# Designing a nanobody against a YlbF family regulator

Target, a YlbF family regulator from Tissierellia: MNIYNSILTFSNDFKNCDEVKEFKKLKKKIDENPENKKIIDDFHKKLYDYQIAKQNGEDVAEKEKQLNELNSILMSNSEISEFMAAEVRISTIMNDIVKMLEETIAE

Starting nanobody, numbered sequentially rather than by an antibody scheme: QLQLVESGGGLVQAGGSMRLSCAASGSIIDFIGGWHRQAPGKQRELVAAISFVVTVYDDSVKGRFTISRDNTKNTVYLQMNSLKVEDTAVYYCARQPRPGDYRAYWGQGTQVTVSS

Modelled complex:
Amino acid sequence: MNIYNSILTFSNDFKNCDEVKEFKKLKKKIDENPENKKIIDDFHKKLYDYQIAKQNGEDVAEKEKQLNELNSILMSNSEISEFMAAEVRISTIMNDIVKMLEETIAE
Amino acid sequence: QLQLVESGGGLVQAGGSMRLSCAASGSIIDFIGGWHRQAPGKQRELVAAISFVVTVYDDSVKGRFTISRDNTKNTVYLQMNSLKVEDTAVYYCARQPRPGDYRAYWGQGTQVTVSS
Repeated sequence: MNIYNSILTFSNDFKNCDEVKEFKKLKKKIDENPENKKIIDDFHKKLYDYQIAKQNGEDVAEKEKQLNELNSILMSNSEISEFMAAEVRISTIMNDIVKMLEETIAE
Repeated sequence: QLQLVESGGGLVQAGGSMRLSCAASGSIIDFIGGWHRQAPGKQRELVAAISFVVTVYDDSVKGRFTISRDNTKNTVYLQMNSLKVEDTAVYYCARQPRPGDYRAYWGQGTQVTVSS
């Protein structure tokens, strides 16, 4: 079995799935709106910094506070919330893939 | 190491309601994930997911199921209303992998059985 041919086939299917198409459409709208792009970029940076600090065993109380404070901003903007929902849908696909692979290896 | 434990499953009559809980062993502030289900002989499918305040639902449960979270209790919930026999499945709580921790985190599953 040639795993790399299967990887290429999956990549083409993933590129064409509804979740990726919707994500690309909504990302284009975000990229065309500088204010919303700045909000999303700031959120992604704060989330990344939190996750790295937590992984490193650092005190994350201030970073948690900052993430909680973003809730009202993220809730109040439908373009941002639609984009985040598209991100979640892709994340669930990725989680399913990881689970199937882990189950196969652990059998 | 994050652990997820589901509870709240069982037997319920069609048209009834049930609430599932997913208790995490640590902070869920950055939780992205939710509930999947697998009926006998079927593929596992997404039911509902949550990221901060954003929720997404499979079309088959939209309007009937509600996902929510309580960060002070490190718990994610699935409220299931107007249950149908087709909702019968093992329900799994799952969390998305993240940078530096690429492992999939899944609970053991809880059986939900809807009788006609």

All structures and binding changes described here are computed predictions, not laboratory measurements.

## CDR2 and its neighbouring loops

Q: Is the binder predicted to bind the target better with Ile32 to Pro and Phe52 to Ile?

A: No, worse. In the starting design, CDR2's Phe52 rests against target Phe43, Leu47 and Leu67, while CDR1's Ile32 grazes target Val88 and Ser91. The candidate cannot be placed reliably. Lost aromatic packing or a proline-distorted backbone could be responsible, and the starting design remains the incumbent.

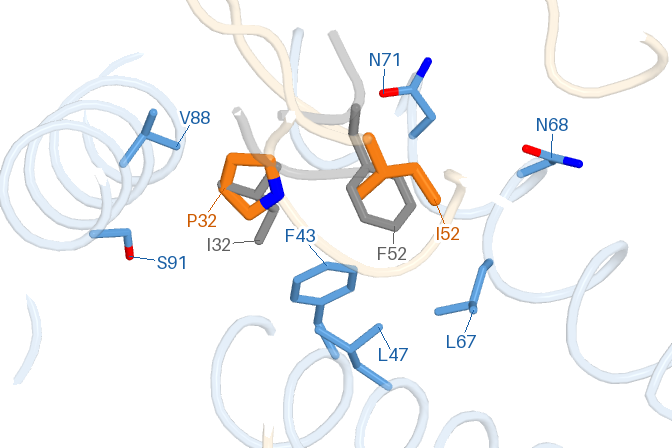
Phe52 to Ile and Ile32 to Pro near target Phe43, Leu67 and Val88, with old side chains gray, new ones orange and target residues blue. Throughout, dashed lines are the polar contacts of just the one model drawn; only those that persist from model to model count as bonds in the text.

Q: Is Val54 to Asp expected to enhance or reduce affinity?

A: It is expected to reduce it sharply. The binder's Val54 nestles against target Ser81, Met84 and Ala85, and no dependable pose emerges with aspartate. Burying a charge on this largely nonpolar patch probably costs too much.

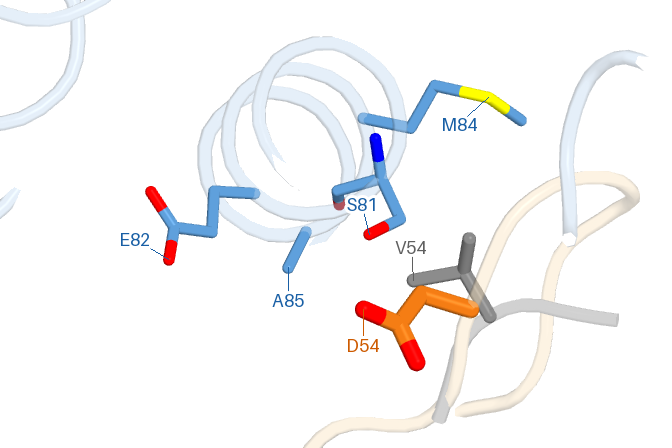
Val54 to Asp, laid onto the earlier design's pose, beside target Ser81, Glu82, Met84 and Ala85.

Q: If I introduce Val54 to Thr and Ala104 to Lys, does predicted binding go down?

A: Yes, it drops. Threonine keeps valine's shape but brings a hydroxyl to the same patch, while lysine replaces a small CDR3 side chain lying against target Val98. Both add polarity at nonpolar contacts, but the pose is uncertain and neither mutation can be singled out.

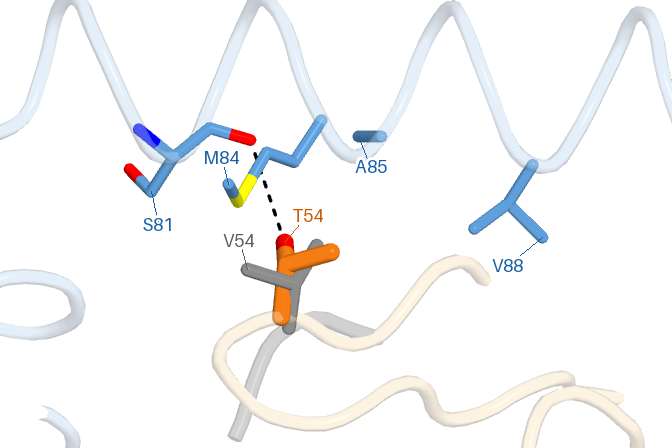
Val54 to Thr with target Ser81, Met84, Ala85 and Val88.

## CDR1 and CDR3 along the target helices

Q: Should I expect better or worse binding from a candidate with Ile32 to Tyr and Arg98 to Phe?

A: Better; predicted binding improves. Where isoleucine hardly reached, Tyr32 lies against target Val88 and Ser91 and hydrogen-bonds to Ser91 and the Glu87 backbone. Phe98 leans on target Gln51, as arginine did. Tyrosine's reach and hydroxyl seem to suit this partly polar surface, though either mutation could supply the gain. Both are carried forward.

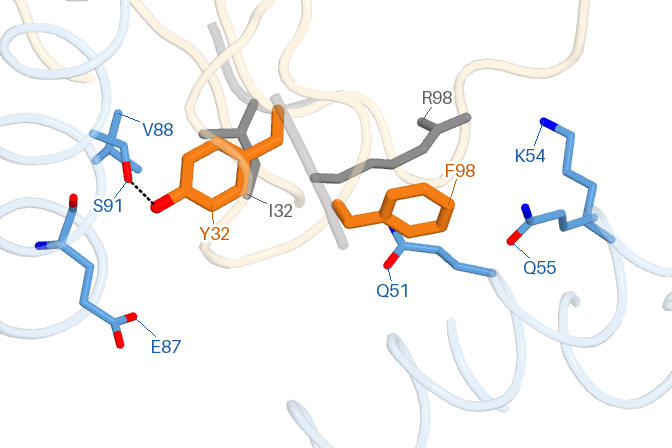
Ile32 to Tyr and Arg98 to Phe with target Gln51, Glu87, Val88 and Ser91.

Q: Is Arg103 to Tyr predicted to strengthen or weaken binding?

A: It is predicted to weaken it greatly. The incumbent's Arg103, in CDR3, lies on target Val98 and forms a salt bridge with target Glu102. Neutral tyrosine only brushes target Asn95, and the binder's Tyr32 also loses its hydrogen bonds. The arginine may therefore help hold the wider interface in place.

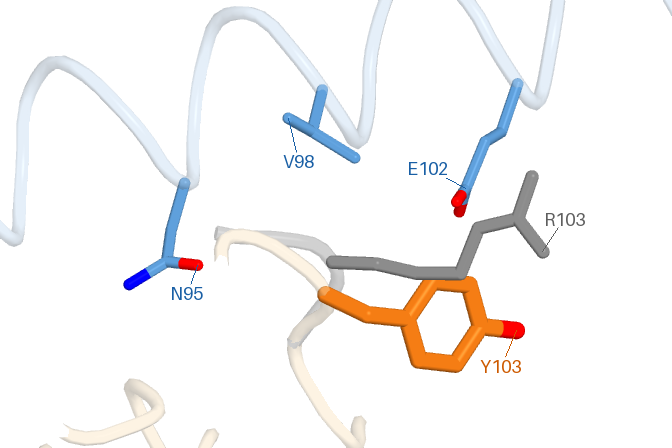
Arg103 to Tyr with target Asn95, Val98 and Glu102.

Q: Better, worse or tie: what is the prediction for Asp30 to Phe with Phe98 to His?

A: Tie. CDR1's Asp30 touches target Tyr50 and hydrogen-bonds to target Gln51, which phenylalanine merely skims. His98 adds its own bond to that glutamine and reaches target Tyr48. The changes may offset each other, and neither is kept.

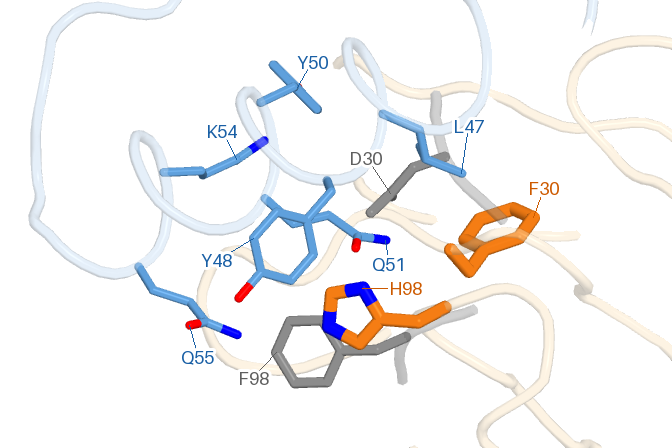
Asp30 to Phe and Phe98 to His with target Tyr48, Tyr50 and Gln51.

## Around target Phe43, Gln51 and Asn95

Q: Does the modelled binder bind better with Phe52 to Tyr?

A: No, about the same. The incumbent's Phe52 meets target Phe43, Leu67, Asn71 and Leu74, whereas tyrosine meets Phe43 and Leu47. This mostly hydrophobic patch appears to accept either ring. The incumbent stays.

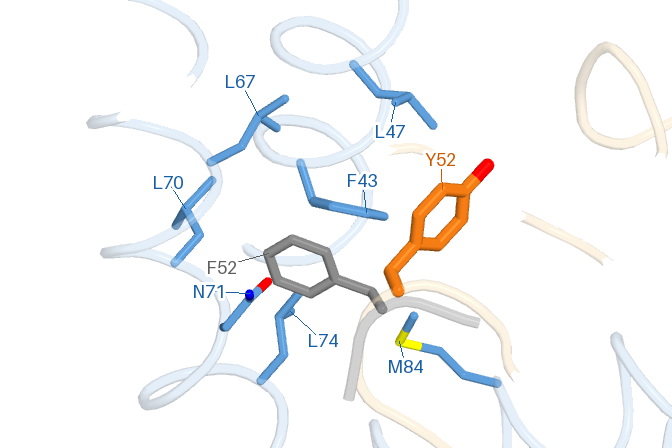
Phe52 to Tyr with target Phe43, Leu47, Leu67, Asn71 and Leu74.

Q: Is Pro97 to Leu expected to enhance or reduce affinity?

A: It is expected to enhance it. CDR3's Pro97 scarcely reaches target Gln51, while Leu97 hydrogen-bonds to it through the backbone. Replacing proline frees the backbone and restores its amide hydrogen, which may matter more than the new side chain. The binder's Arg44 and Ser51 also gain contact with target Asp96 and Val88, respectively. Leu97 joins the incumbent.

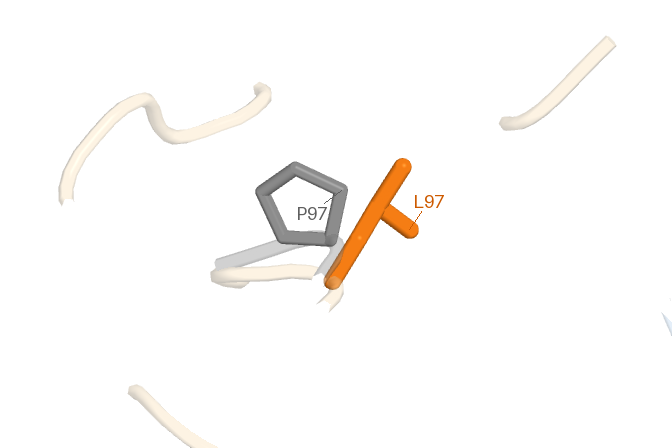
Pro97 to Leu, with no target residue close enough to be drawn.

Q: If I introduce Gln96 to Ser and Tyr102 to Leu, does predicted binding go down?

A: Yes, steeply. Serine preserves glutamine's hydrogen bond to target Asn95. The binder's Tyr102 covers target Ser91 and Met94 and bonds to Asn95 through its backbone, but leucine makes no lasting contact. Losing the ring is the likelier cause, although these CDR3 mutations are not tested apart.

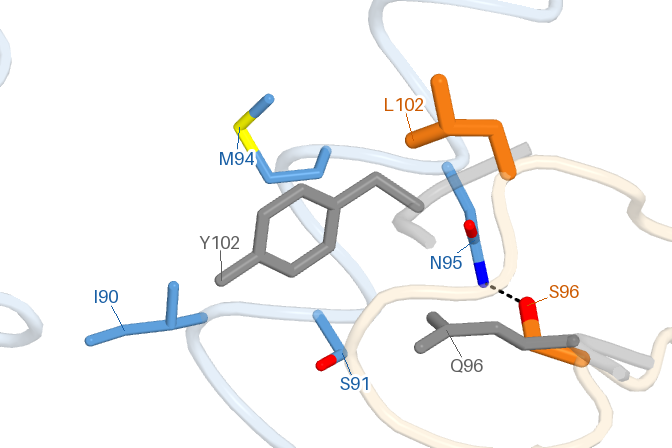
Gln96 to Ser and Tyr102 to Leu with target Ser91, Met94 and Asn95.

## The loops facing target Tyr50 and Ser81 to Asn95

Q: Should I expect better or worse binding with Ile29 to Asn and Val54 to Tyr?

A: Much worse, by the prediction. CDR1's Ile29 contacts target Tyr50 and Glu64. Asparagine contacts Tyr50 and Leu67 and gains backbone bonds to Tyr50 and Gln51, but the binder's Asp30 loses its hold, including a salt bridge to target Lys54. Tyr54 keeps target Ser81 and Met84 but loses Ala85, perhaps because the ring is too bulky. New hydrogen bonds do not guarantee a net gain.

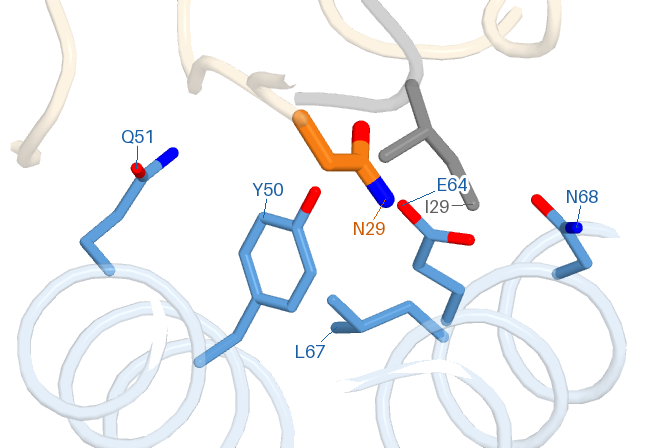
Ile29 to Asn with target Tyr50, Gln51, Glu64 and Leu67.

Q: Are Tyr32 to Ile and Ser51 to Gly together predicted to strengthen or weaken binding?

A: Neither; predicted binding stays about the same. Both positions loosen their contact with target Val88, and tyrosine's hydrogen bond to target Ser91 disappears. The binder's Ile29 and Asp30 gain packing on target Leu67 and Gln51, respectively, which may compensate. Tyr32 seems dispensable in this pairing, but the incumbent is unchanged.

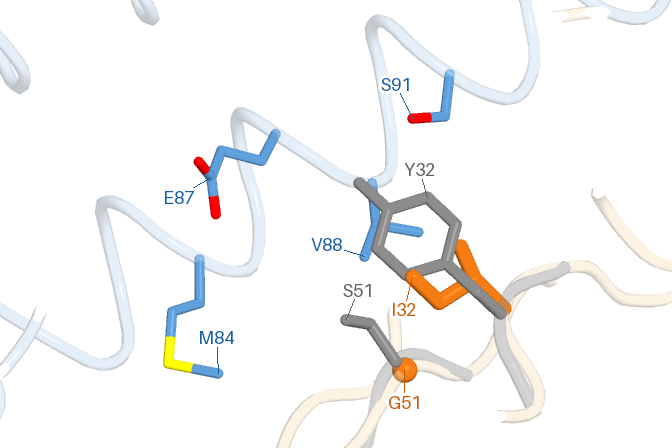
Tyr32 to Ile and Ser51 to Gly with target Glu87, Val88 and Ser91.

Q: Better, worse or tie: what is the prediction for Tyr57 to Phe with Tyr102 to Lys?

A: Worse, by a wide margin, and with no trustworthy pose. CDR2's Tyr57 bonds to target Arg89 through its backbone, which phenylalanine could also do. Suspicion therefore falls on lysine, which replaces the ring over target Ser91 and Met94 with a flexible, charged chain.

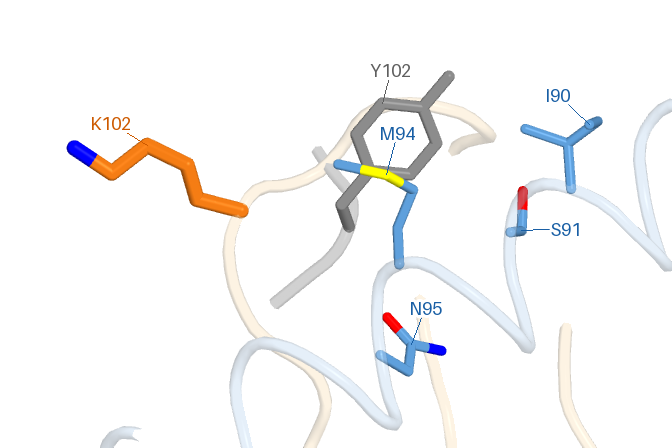
Tyr102 to Lys with target Ile90, Ser91, Met94 and Asn95.

Q: Is the binder predicted to bind better with Val54 to Leu and Leu97 to Tyr?

A: No, far worse. Leucine is hydrophobic like valine, but its longer shape may fit poorly against target Ser81, Met84 and Ala85. Tyrosine might instead disturb Leu97's backbone bond to target Gln51. Without a reliable pose, the cause stays open.

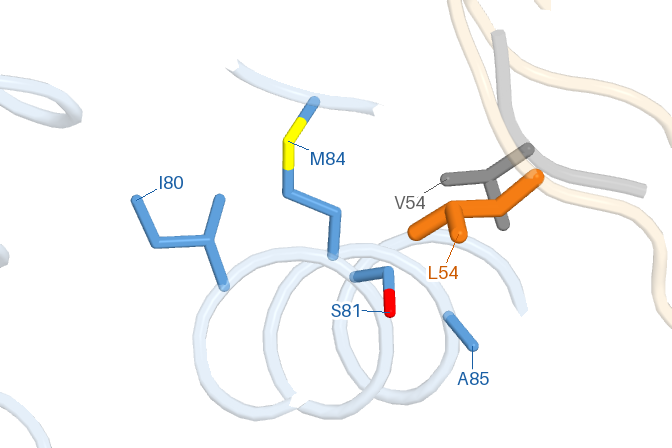
Val54 to Leu with target Ile80, Ser81, Met84 and Ala85.

Q: Is Ile28 to Thr with Phe52 to Pro expected to enhance or reduce affinity?

A: It is expected to enhance it. CDR1's Ile28 has no stable contact, whereas threonine hydrogen-bonds to target Tyr50 and Glu64 and adds a backbone bond to Tyr50. The binder's Ile29 and Phe31 also gain contacts, though Asp30 loses its salt bridge. Pro52 retains only target Phe43 from the ring's former partners. Better CDR1 anchoring plausibly outweighs the lost packing, but proline may also help shape CDR2. Both mutations are carried forward.

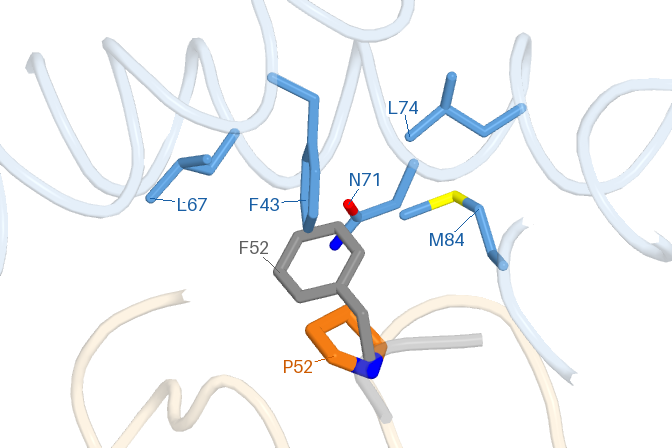
Phe52 to Pro with target Phe43, Leu67, Asn71 and Leu74.

Q: If I introduce Val54 to Ile and Leu97 to Asn, does predicted binding go down?

A: Yes, it falls a long way. Isoleucine keeps valine's contacts with target Ser81 and Ala85 and adds Val88, while asparagine touches target Gln51 as leucine does. These local contacts do not explain the drop. CDR3 may shift, since its Phe98, Pro99 and Arg103 lose contacts with target Gln55, Leu47 and Asn95, respectively.

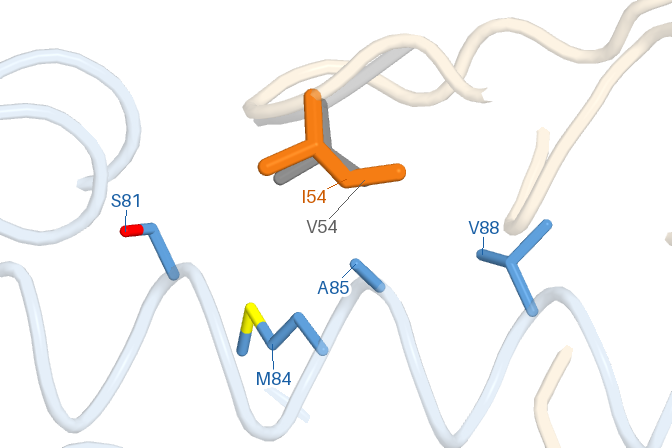
Val54 to Ile with target Ser81, Met84, Ala85 and Val88.

Q: Should I expect better or worse binding with Gly26 to Val and Tyr32 to Arg?

A: Worse; predicted binding drops. Valine forfeits Gly26's backbone bond to target Lys54, possibly because CDR1 needs glycine's flexibility there. The incumbent's Tyr32 spans target Val88, Ser91 and Thr92 and bonds to Asn95. Arginine turns toward target Glu87, bonding to its backbone and to Ser91 but giving up the ring's broad packing. Either mutation could be responsible.

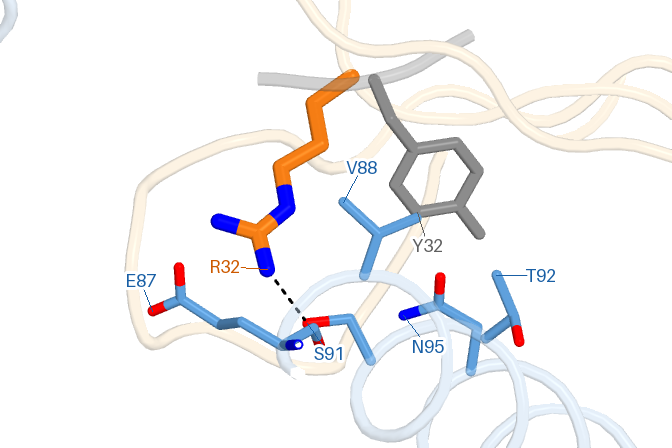
Tyr32 to Arg with target Glu87, Val88, Ser91, Thr92 and Asn95.

Q: Is Ser51 to Ala predicted to strengthen or weaken binding?

A: It is predicted to weaken it severely. Both side chains only graze target Val88, so direct contact offers no explanation. Elsewhere, the binder's Tyr57 and Arg103 lose backbone bonds to target Arg89 and Asn95. Serine may support CDR2's conformation, although the earlier tie involving glycine suggests its hydroxyl is not always required.

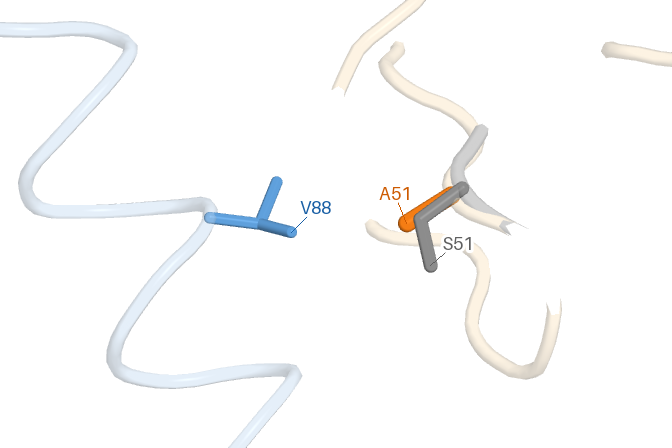
Ser51 to Ala with target Val88.

## The interface as a whole

The best design carries Ile28 to Thr, Ile32 to Tyr, Phe52 to Pro, Pro97 to Leu and Arg98 to Phe. Its interface is confidently modelled, and its predicted binding is far better than the starting design's.

Final sequence: QLQLVESGGGLVQAGGSMRLSCAASGSTIDFYGGWHRQAPGKQRELVAAISPVVTVYDDSVKGRFTISRDNTKNTVYLQMNSLKVEDTAVYYCARQLFPGDYRAYWGQGTQVTVSS

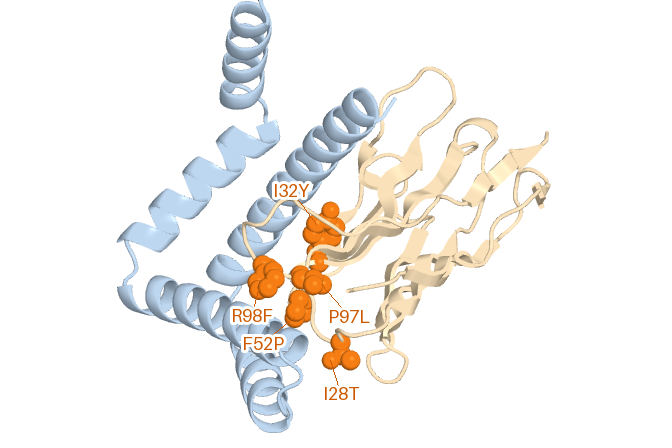
The final complex, with the target pale blue, the binder pale orange and side chains that differ from the start as orange spheres.

In CDR1, the predictions favor a mix of hydrogen bonds and packing: Gly26's backbone at target Lys54, polar Thr28 and nonpolar Ile29 at target Tyr50 and Glu64, and Tyr32 along the target helix from Val88 to Asn95.

In CDR2, they favor compact, nonpolar Val54 against target Ser81 and Ala85. Every candidate replacing it fares worse, though only aspartate is tested alone. Binder position 52 is more permissive, with Phe, Tyr and Pro all reaching target Phe43.

In CDR3, they favor Leu97 over proline and aromatic Phe98 beside target Gln51, a tyrosine ring at 102 over target Ser91 and Met94, and arginine at 103. The unmutated framework adds His36 at target Asp96, Arg44 paired with target Glu103, and Trp106 against target Asn95 and Lys99.

The predictions most clearly disfavor aspartate at binder position 54, alanine at 51 and tyrosine at 103. Paired mutations also argue against extra bulk or polarity at 54 and against removing the ring at 102.